Designing an antibody Fv against a Devosia carrier domain-containing protein

The target is a carrier domain-containing protein from Devosia, possibly a single domain of it: MSLDERACVIVGEALNCPGAIAIGADMSSVAAWDSLGHMAIVAGIENELGRNLTAEQIASITSVRRVAELLGG

The starting Fv, with its heavy (H:) and light (L:) chains each numbered sequentially: VH: QVQLQQPGADLVRPGVSVKLSCKASGYTFTDSIMNWVKQRPGQGLEWIGMIFPLQGNARLSQKFKDKATLTVDKSSSTAYMQLSSPTSEDSAVYYCARIGLSTTVMDYWGQGTLVTVSA VL: DIVLTQSPASLTVSLGQRATISCRASKSVYYFGKNYLEWYQQKPGQPPKLLIYRASNLESGIPARFSGSGSRTDFTLTINPVEADDVATYYCQQLGVSSITFGGGTKLEIK

Folding the sequences together gives this model.
Amino acid sequence: MSLDERACVIVGEALNCPGAIAIGADMSSVAAWDSLGHMAIVAGIENELGRNLTAEQIASITSVRRVAELLGG
Amino acid sequence: QVQLQQPGADLVRPGVSVKLSCKASGYTFTDSIMNWVKQRPGQGLEWIGMIFPLQGNARLSQKFKDKATLTVDKSSSTAYMQLSSPTSEDSAVYYCARIGLSTTVMDYWGQGTLVTVSA
Amino acid sequence: DIVLTQSPASLTVSLGQRATISCRASKSVYYFGKNYLEWYQQKPGQPPKLLIYRASNLESGIPARFSGSGSRTDFTLTINPVEADDVATYYCQQLGVSSITFGGGTKLEIK
């Protein structure tokens, strides 16, 4: 599974929108993406990586493409 | 070092909106999520909602979506909660509590503001 | 919303004995490999204080006589041995994908 596909899955599951999240989606295009949704996305990324993100990295998560970038290291 | 400073008390007239403050220090305000929690005398804890200070996005519990409004002032590192149309049911201690973005837990709490809605 | 049911509502134990507090969730709190279940202590006139995070991790500065266990829907806070300083109300809390909720609390007293 590509990093882009994996990012879409992580965000979709975190926001309770499985299968509905495209790689081009972001905070402005996804209504479920709010404060709690952001926290759920962070939990998904950290579980995937097996490590914690920095506060700067967490604050940068505003799009699915950014999630894919974080998954690639 | 992390501190969340809240006024100790606020006396409120029924129907007159009140805005509670929570001033953060000892950390980068935008690196956390601020939460508000209600506790009536002798009662348990109720989550009101949360706000992400960087974007200003907020999420409120269903019970409080028409009662509370959450805002932040990034320049003063202060979170606010406004209670609309207060009634005696709104008399409670209101805590602010942060969730650190890396920890994802409410690790620091303010001392709480006792709101009393006069009859 | 996930309902957290704590039992008992109150308990009385002797100094040096074990206290066990239960928290049952109406739905699993297990997300992305972690149980998002916290335990807090609240003494009269004070804000809650974090004891245990993610079901079983002891917060820094909390005595090792506090421990948490459980998974998915069934969780336990254990205090062993109980000391006088432990007189307080204890709350569980979950962080879900849609909301945060607290249990109803368990008041610990020493006989």

All structures and binding effects described here are inferred by computation, not observed in experiments.

1. What happens with H:Q55V, H:G100T and H:L101F? Predicted binding is stronger than for the start, and this becomes the working design. The start has no reliable placement on the target, but now H:F101 in CDR-H3 lies against target H38, M39, V42 and I58, and H:V55 in CDR-H2 meets M27. H:T100 makes no lasting contact. An aromatic ring plausibly suits that largely hydrophobic patch, though the trial cannot divide the credit.

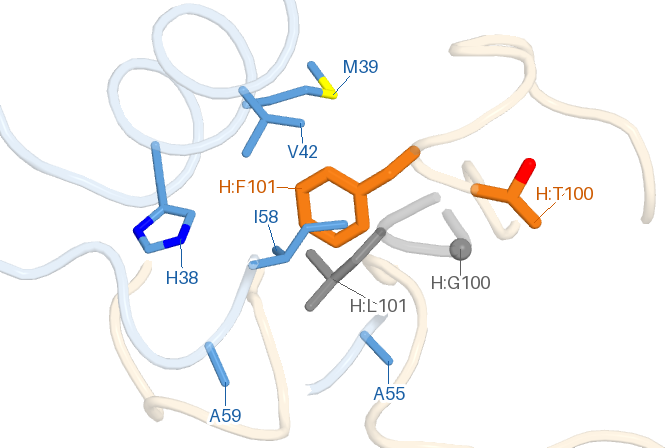
H:L101F and H:G100T near target H38, M39, V42 and I58, with old side chains in gray, new ones in orange and target residues in blue. Each close-up shows one of several predicted models, with close polar atoms joined by dashes; the text goes by what most predictions agree on, which may be fewer bonds.

2. How does L:G33D fare? Predicted affinity is lower, so the glycine stays. Either residue at this CDR-L1 position only grazes target N47, so contacts do not explain the loss. The loop may need glycine's flexibility, or may tolerate a negative charge poorly.

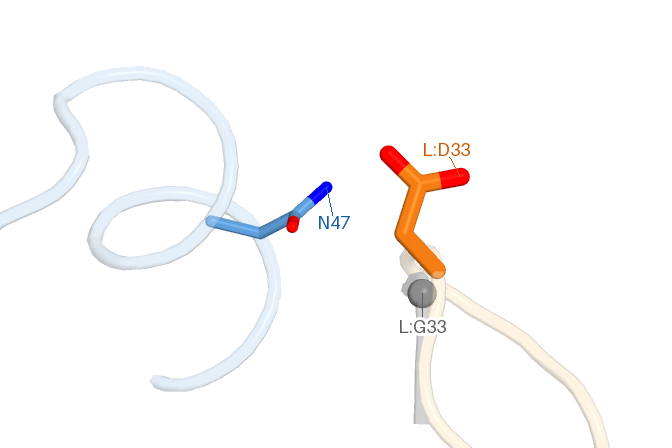
L:G33D beside target N47.

3. What about L:S98A with L:S99T? Predicted binding is probably weaker, and neither is kept. Both CDR-L3 positions brush target L36 before and after, so the slightly more hydrophobic side chains find no new packing. The contacts offer no clear reason for a decline.

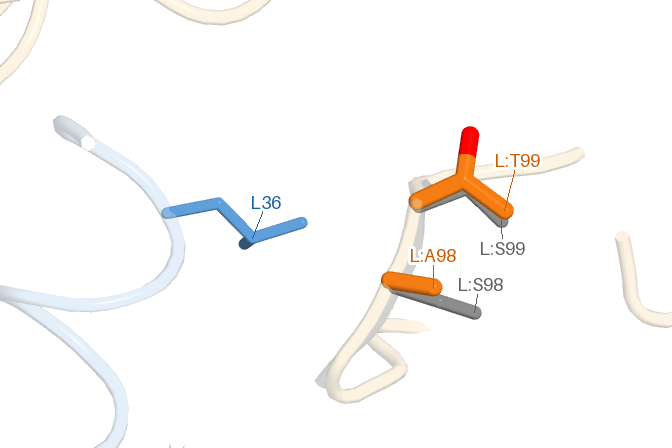
L:S98A and L:S99T near target L36.

4. What comes of H:S102I, L:F32S and L:S99L? Predicted affinity falls sharply, and the working design stands. The variant cannot be placed with confidence. The two replaced serines only skimmed target N52 and L36, whereas L:F32 in CDR-L1 spread across E13, A14, A43, G44 and N47. Small, polar serine could not cover that surface, making the lost ring the likeliest cause.

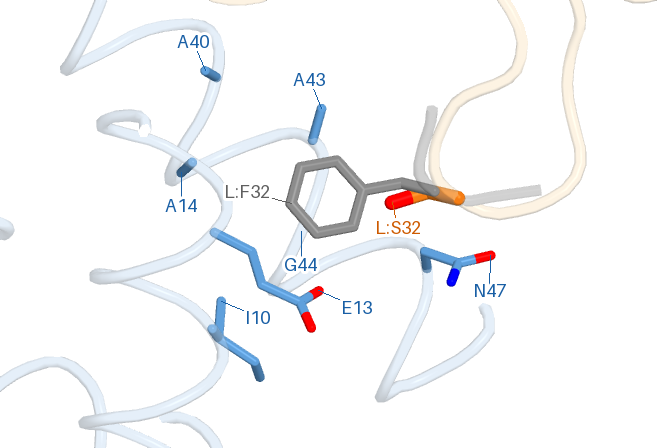
L:F32S, laid onto the working design's pose, with target E13, A14, A43, G44 and N47.

5. How do H:M50I, H:N57S and L:G96S perform? They give weaker predicted binding and are dropped. No dependable pose remains. In the working design, H:M50 of CDR-H2 rests on target S35, L36 and M39, with a backbone hydrogen bond to S35, while H:N57 lies against D34 and S35. A branched isoleucine and a shorter serine may fit there less well, although a side chain at L:G96, near L36, could also interfere.

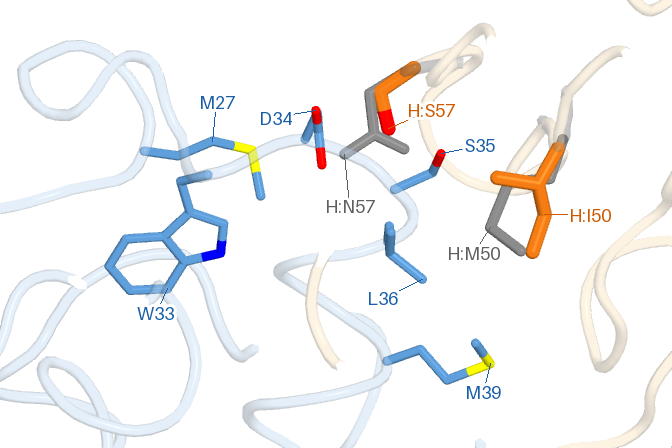
H:M50I and H:N57S, laid onto the working design's pose, with target D34, S35, L36 and M39.

6. What is the effect of H:V55Q, H:N57Q and L:V97G? Predicted binding is much weaker, and none is retained. The placement again becomes uncertain. Polar glutamine replaces the valine on target M27, the side chain against D34 and S35 lengthens, and L:V97 gives up its light touch on E13, A14, N16 and L36. Any of these might contribute.

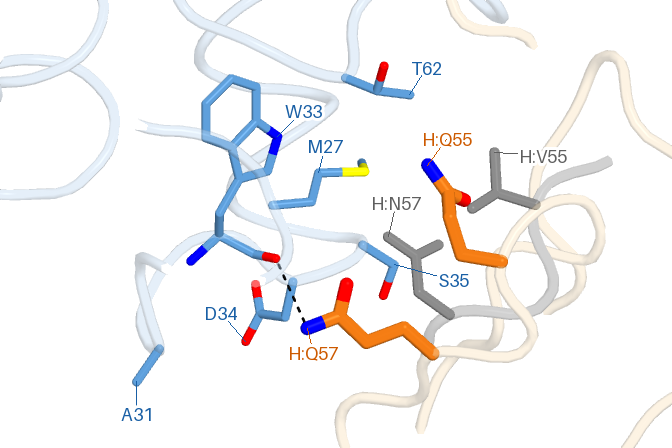
H:N57Q and H:V55Q near target M27, D34 and S35.

7. What does H:T104F do on its own? Predicted affinity is much higher, and the variant becomes the working design. The threonine in CDR-H3 had no steady contact, while phenylalanine settles onto target M39, V42 and A43. This gain belongs to a single change, and it probably comes from covering more of the hydrophobic helix face that H:F101 already uses.

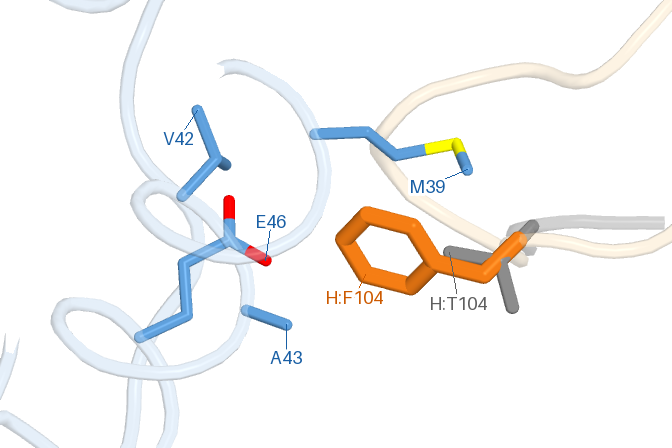
H:T104F beside target M39, V42 and A43.

8. How do H:N57R, H:I99W and L:Y31H turn out? Predicted affinity drops steeply, so all are discarded. H:R57 makes new hydrogen bonds to the backbone of target M27 and W33 and a backbone hydrogen bond with S35, but H:M50 and H:R59 lose their own bonds to S35. H:W99 contacts M39 just as the smaller isoleucine did, and L:31 has no steady contact either way. The added bulk may disturb an existing fit more than the new bonds repay.

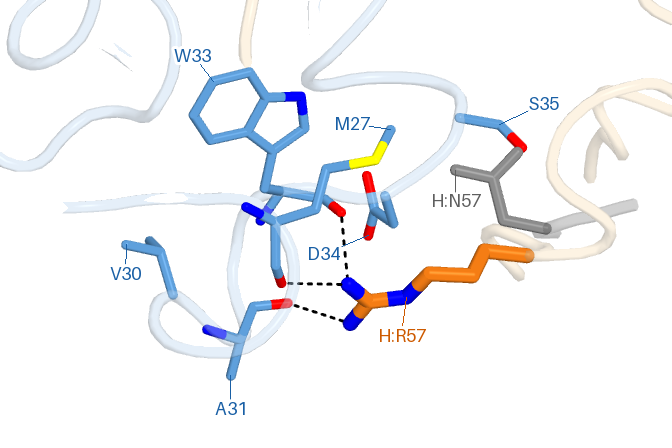
H:N57R near target M27, W33, D34 and S35.

9. What follows from H:V55F, L:Y31S and L:V97G? Predicted binding is about the same, and the working design is unchanged. H:V55 by now only grazes target M27, whereas phenylalanine presses against M27 and T62. Meanwhile L:G97 loses the valine's packing on A14 and N16, and L:31 still has no stable contact. A gain and a loss may be cancelling.

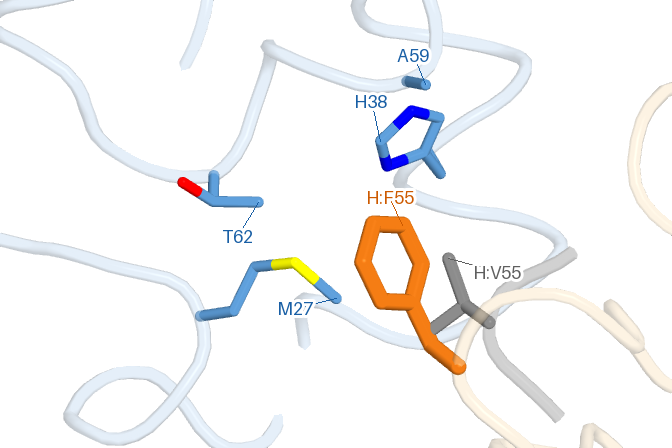
H:V55F near target M27 and T62.

10. What about H:L54Y, L:F32L and L:S99P? The result is far weaker predicted binding, and they are set aside. The complex has no trustworthy pose. H:L54 had rested on target A59, and L:F32 on I10, E13, A14, A43, G44 and N47. Leucine is hydrophobic but lacks the ring's broad face; a bulkier tyrosine or a loop-stiffening proline could also be responsible.

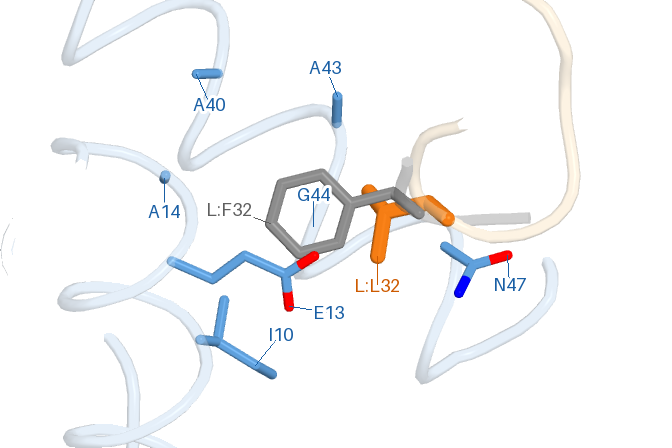
L:F32L, laid onto the working design's pose, with target I10, E13, A14, A43, G44 and N47.

11. How does L:F32L fare alongside L:G96N and L:V97T? Predicted affinity is much lower, and nothing is carried forward. L:L32 keeps target A43 and N47 but no longer packs against I10, E13, A14 or G44. L:T97 gives up A14 and N16, and L:N96 merely brushes L36. Elsewhere H:F52 gains M27 and H:N57 slips off S35. The light chain's shrunken hold on the target's first helix is a plausible explanation.

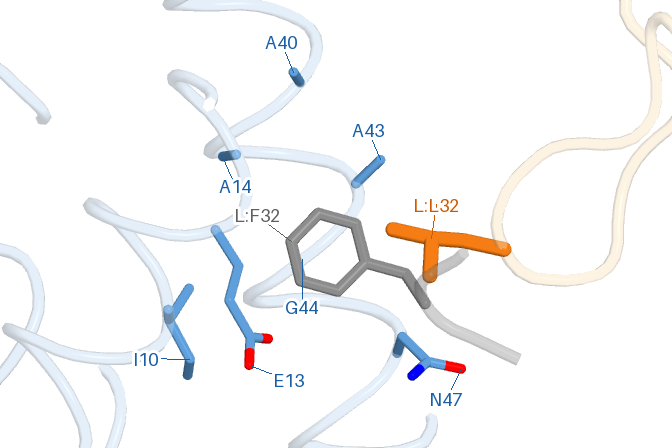
L:F32L among target I10, E13, A14, A43, G44 and N47.

12. What happens with H:F101Y, H:S102A and L:S98K? Predicted binding weakens, so the working design stays. Tyrosine preserves the packing on target H38, M39, V42 and I58 and adds a hydrogen bond to H38. H:A102 loses a faint contact with N52, and L:K98 only skims N16 and L36. The contacts do not readily explain the outcome, though burying a hydroxyl can cost more than its hydrogen bond returns.

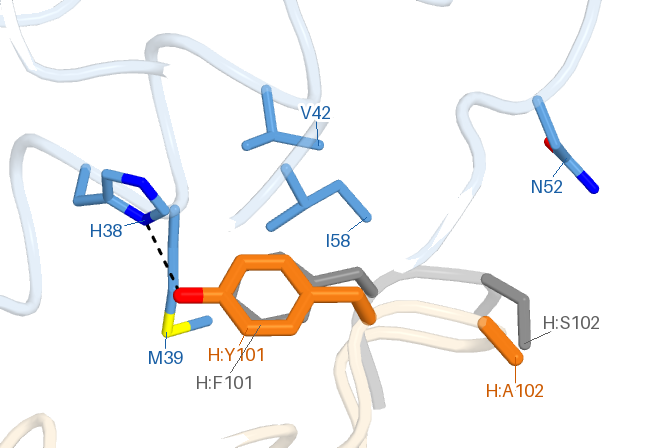
H:F101Y and H:S102A near target H38, M39, V42, N52 and I58.

13. What do H:I33T and H:A58S bring? Predicted affinity rises, and both enter the working design. In CDR-H1, threonine sits against target M39 as isoleucine did, and H:58 in CDR-H2 still only brushes D34 and S35. L:L95 loses its contact with M39. These slightly more polar residues may suit the surroundings of S35, but the contacts show no clear source of the gain.

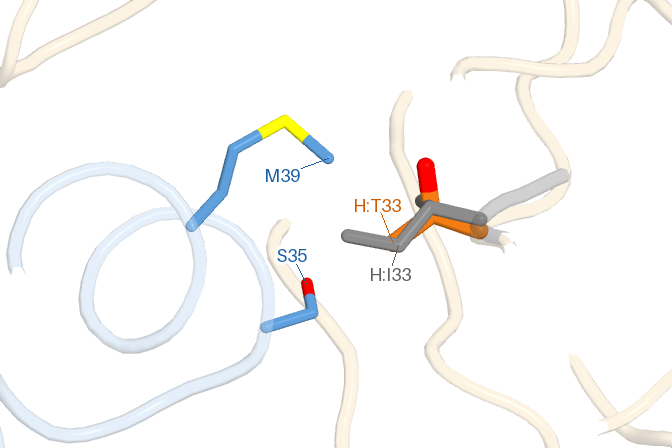
H:I33T near target S35 and M39.

14. How do H:D31L and H:F101L perform? Predicted binding is far weaker, and both are dropped. H:L31 in CDR-H1 turns a faint touch on target A55 into packing on A55 and A59, and H:V55 and L:L95 regain M27 and M39. However, H:L101 holds only M39 and I58, losing H38 and V42, and L:V97 leaves A14. The added contacts apparently cannot make up for the missing ring.

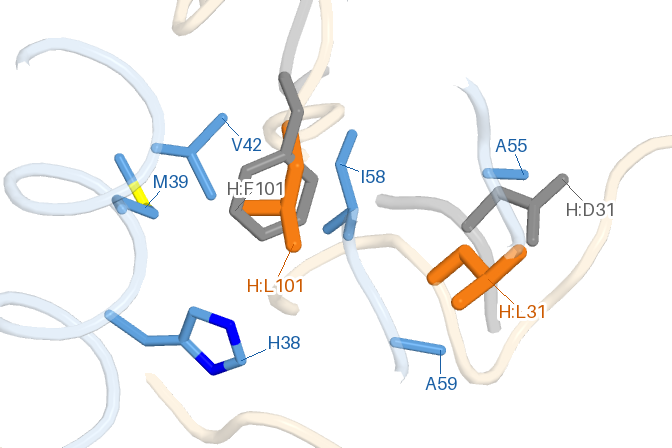
H:F101L and H:D31L near target H38, M39, V42, A55, I58 and A59.

15. What comes of H:R59L, H:T100N and L:V97L? Predicted affinity is greatly reduced, leaving the working design as it is. Leucine at H:59 in CDR-H2 keeps the packing on target D34 and L36 and the backbone hydrogen bond to S35, but cannot form arginine's salt bridge with D34. H:N100 loses a slight contact with M39, which L:L95 picks up, and L:L97 no longer packs on A14 and N16. The lost charge pair is a likely contributor.

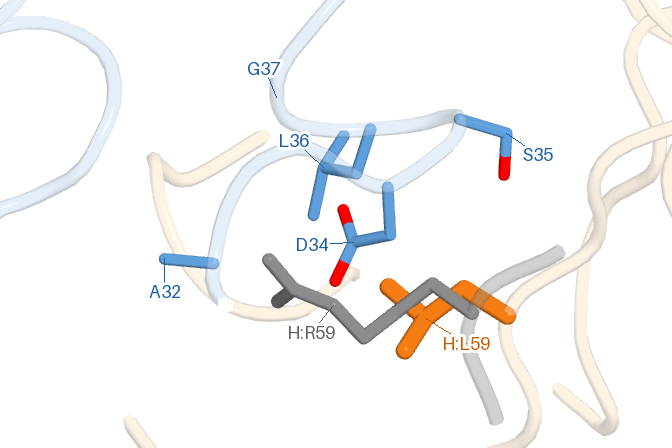
H:R59L beside target D34, S35 and L36.

16. What is the effect of H:D31H, H:R59D and H:F101Y? They make predicted binding much weaker and are not kept. H:D59 puts a negative charge close to target D34, replacing attraction with probable repulsion despite a hydrogen bond to the L36 backbone. H:M50 also loses its bond to S35. H:H31 packs on A55 and H:Y101 again hydrogen-bonds to H38, without offsetting the loss. Together with trial 15, this suggests that D34 favors a positive partner.

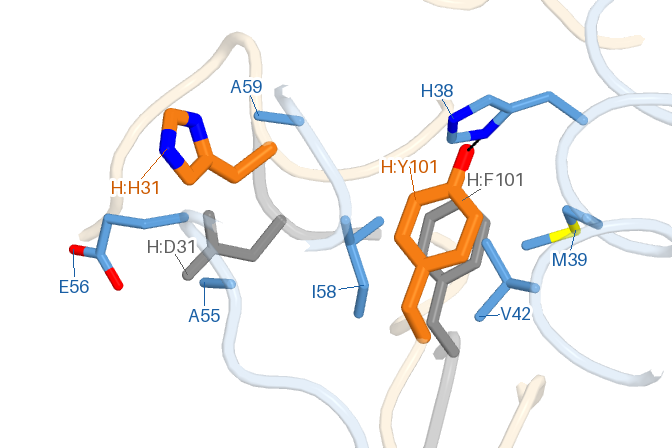
H:F101Y and H:D31H near target H38, M39, V42, A55 and I58.

17. What about H:F101Q with L:V97A? Predicted affinity is far lower, and the working design holds. Like leucine, glutamine reaches target M39 and I58 but not H38 or V42, and it brings a polar amide to a mostly hydrophobic patch. L:A97 only grazes A14 and L36. Both changes thin the packing, which renewed contacts from H:V55 to M27 and L:L95 to M39 do not seem to repair.

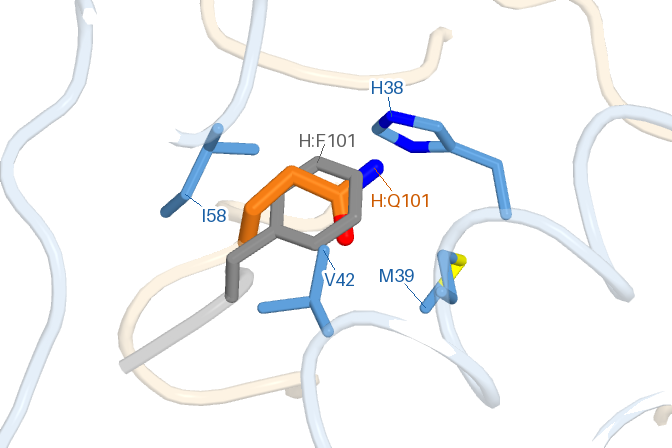
H:F101Q near target H38, M39, V42 and I58.

18. How do H:V55F, H:S58T and H:S102T turn out? Predicted binding is stronger, and all three join the working design. H:F55 packs on target M27 and T62, where valine scarcely reached M27. H:T58 and H:T102 keep the serines' light contacts, with D34 and S35 and with N52 respectively. The ring is the most visible gain, and unlike in trial 9 it comes with L:V97 intact, but its share is not isolated.

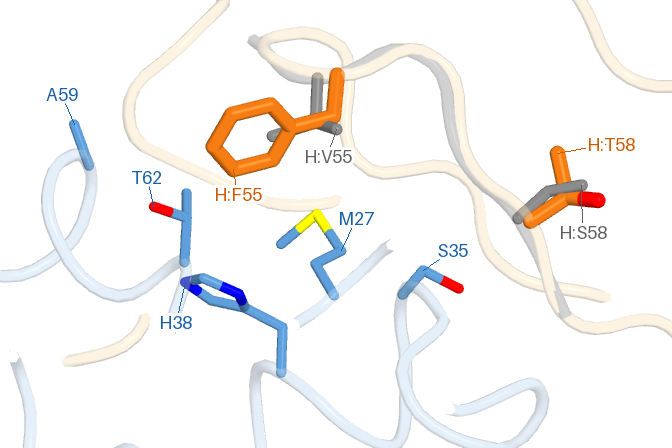
H:V55F and H:S58T near target M27, S35 and T62.

The design from trial 18 is the best overall, with a confidently modelled interface and much higher predicted affinity than the start. It carries H:I33T, H:Q55F, H:A58T, H:G100T, H:L101F, H:S102T and H:T104F, with the light chain unchanged: VH: QVQLQQPGADLVRPGVSVKLSCKASGYTFTDSTMNWVKQRPGQGLEWIGMIFPLFGNTRLSQKFKDKATLTVDKSSSTAYMQLSSPTSEDSAVYYCARITFTTFVMDYWGQGTLVTVSA VL: DIVLTQSPASLTVSLGQRATISCRASKSVYYFGKNYLEWYQQKPGQPPKLLIYRASNLESGIPARFSGSGSRTDFTLTINPVEADDVATYYCQQLGVSSITFGGGTKLEIK

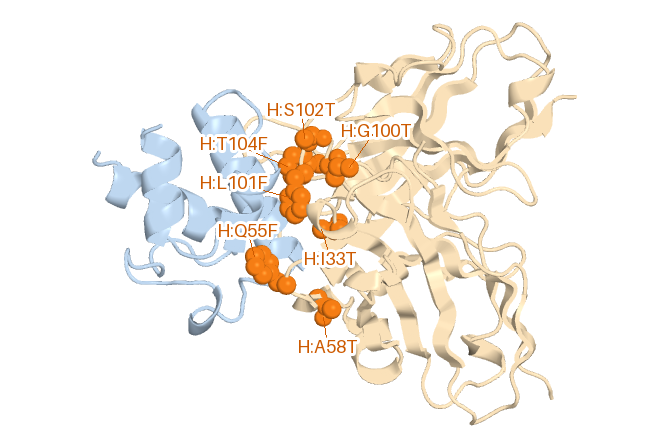
The whole final complex, with the target in pale blue, the binder in pale orange and the side chains that differ from the start as orange spheres.

What does this target want from a binder? The predictions favor aromatic cover of the helix around target M39. H:F101 spans H38, M39, V42 and I58, and H:F104, the only gain traced to a single change, covers M39 and A43. H:T33, H:M50 and H:I99 also surround M39. On the light chain, L:F32 bridges the I10 to A14 and A43 to N47 stretches, helped by L:V97 on A14.

Around target D34 to L36, the predictions favor a positive H:R59 paired with D34, a compact polar H:N57, and preserved hydrogen bonds from H:M50 and H:R59 to S35. Hydrophobic side chains complete the interface: H:F52 on S35 and H38, H:L54 on A59, and H:F55 on M27 and T62.

The predictions disfavor smaller or more polar replacements for H:F101 and L:F32, loss or reversal of the charge at H:59, and aspartate at L:33. Apart from that aspartate, these lessons rest on changes made in groups and remain inferences. Extra hydrogen bonds, as from H:R57 or H:Y101, are not by themselves a sign of stronger predicted binding.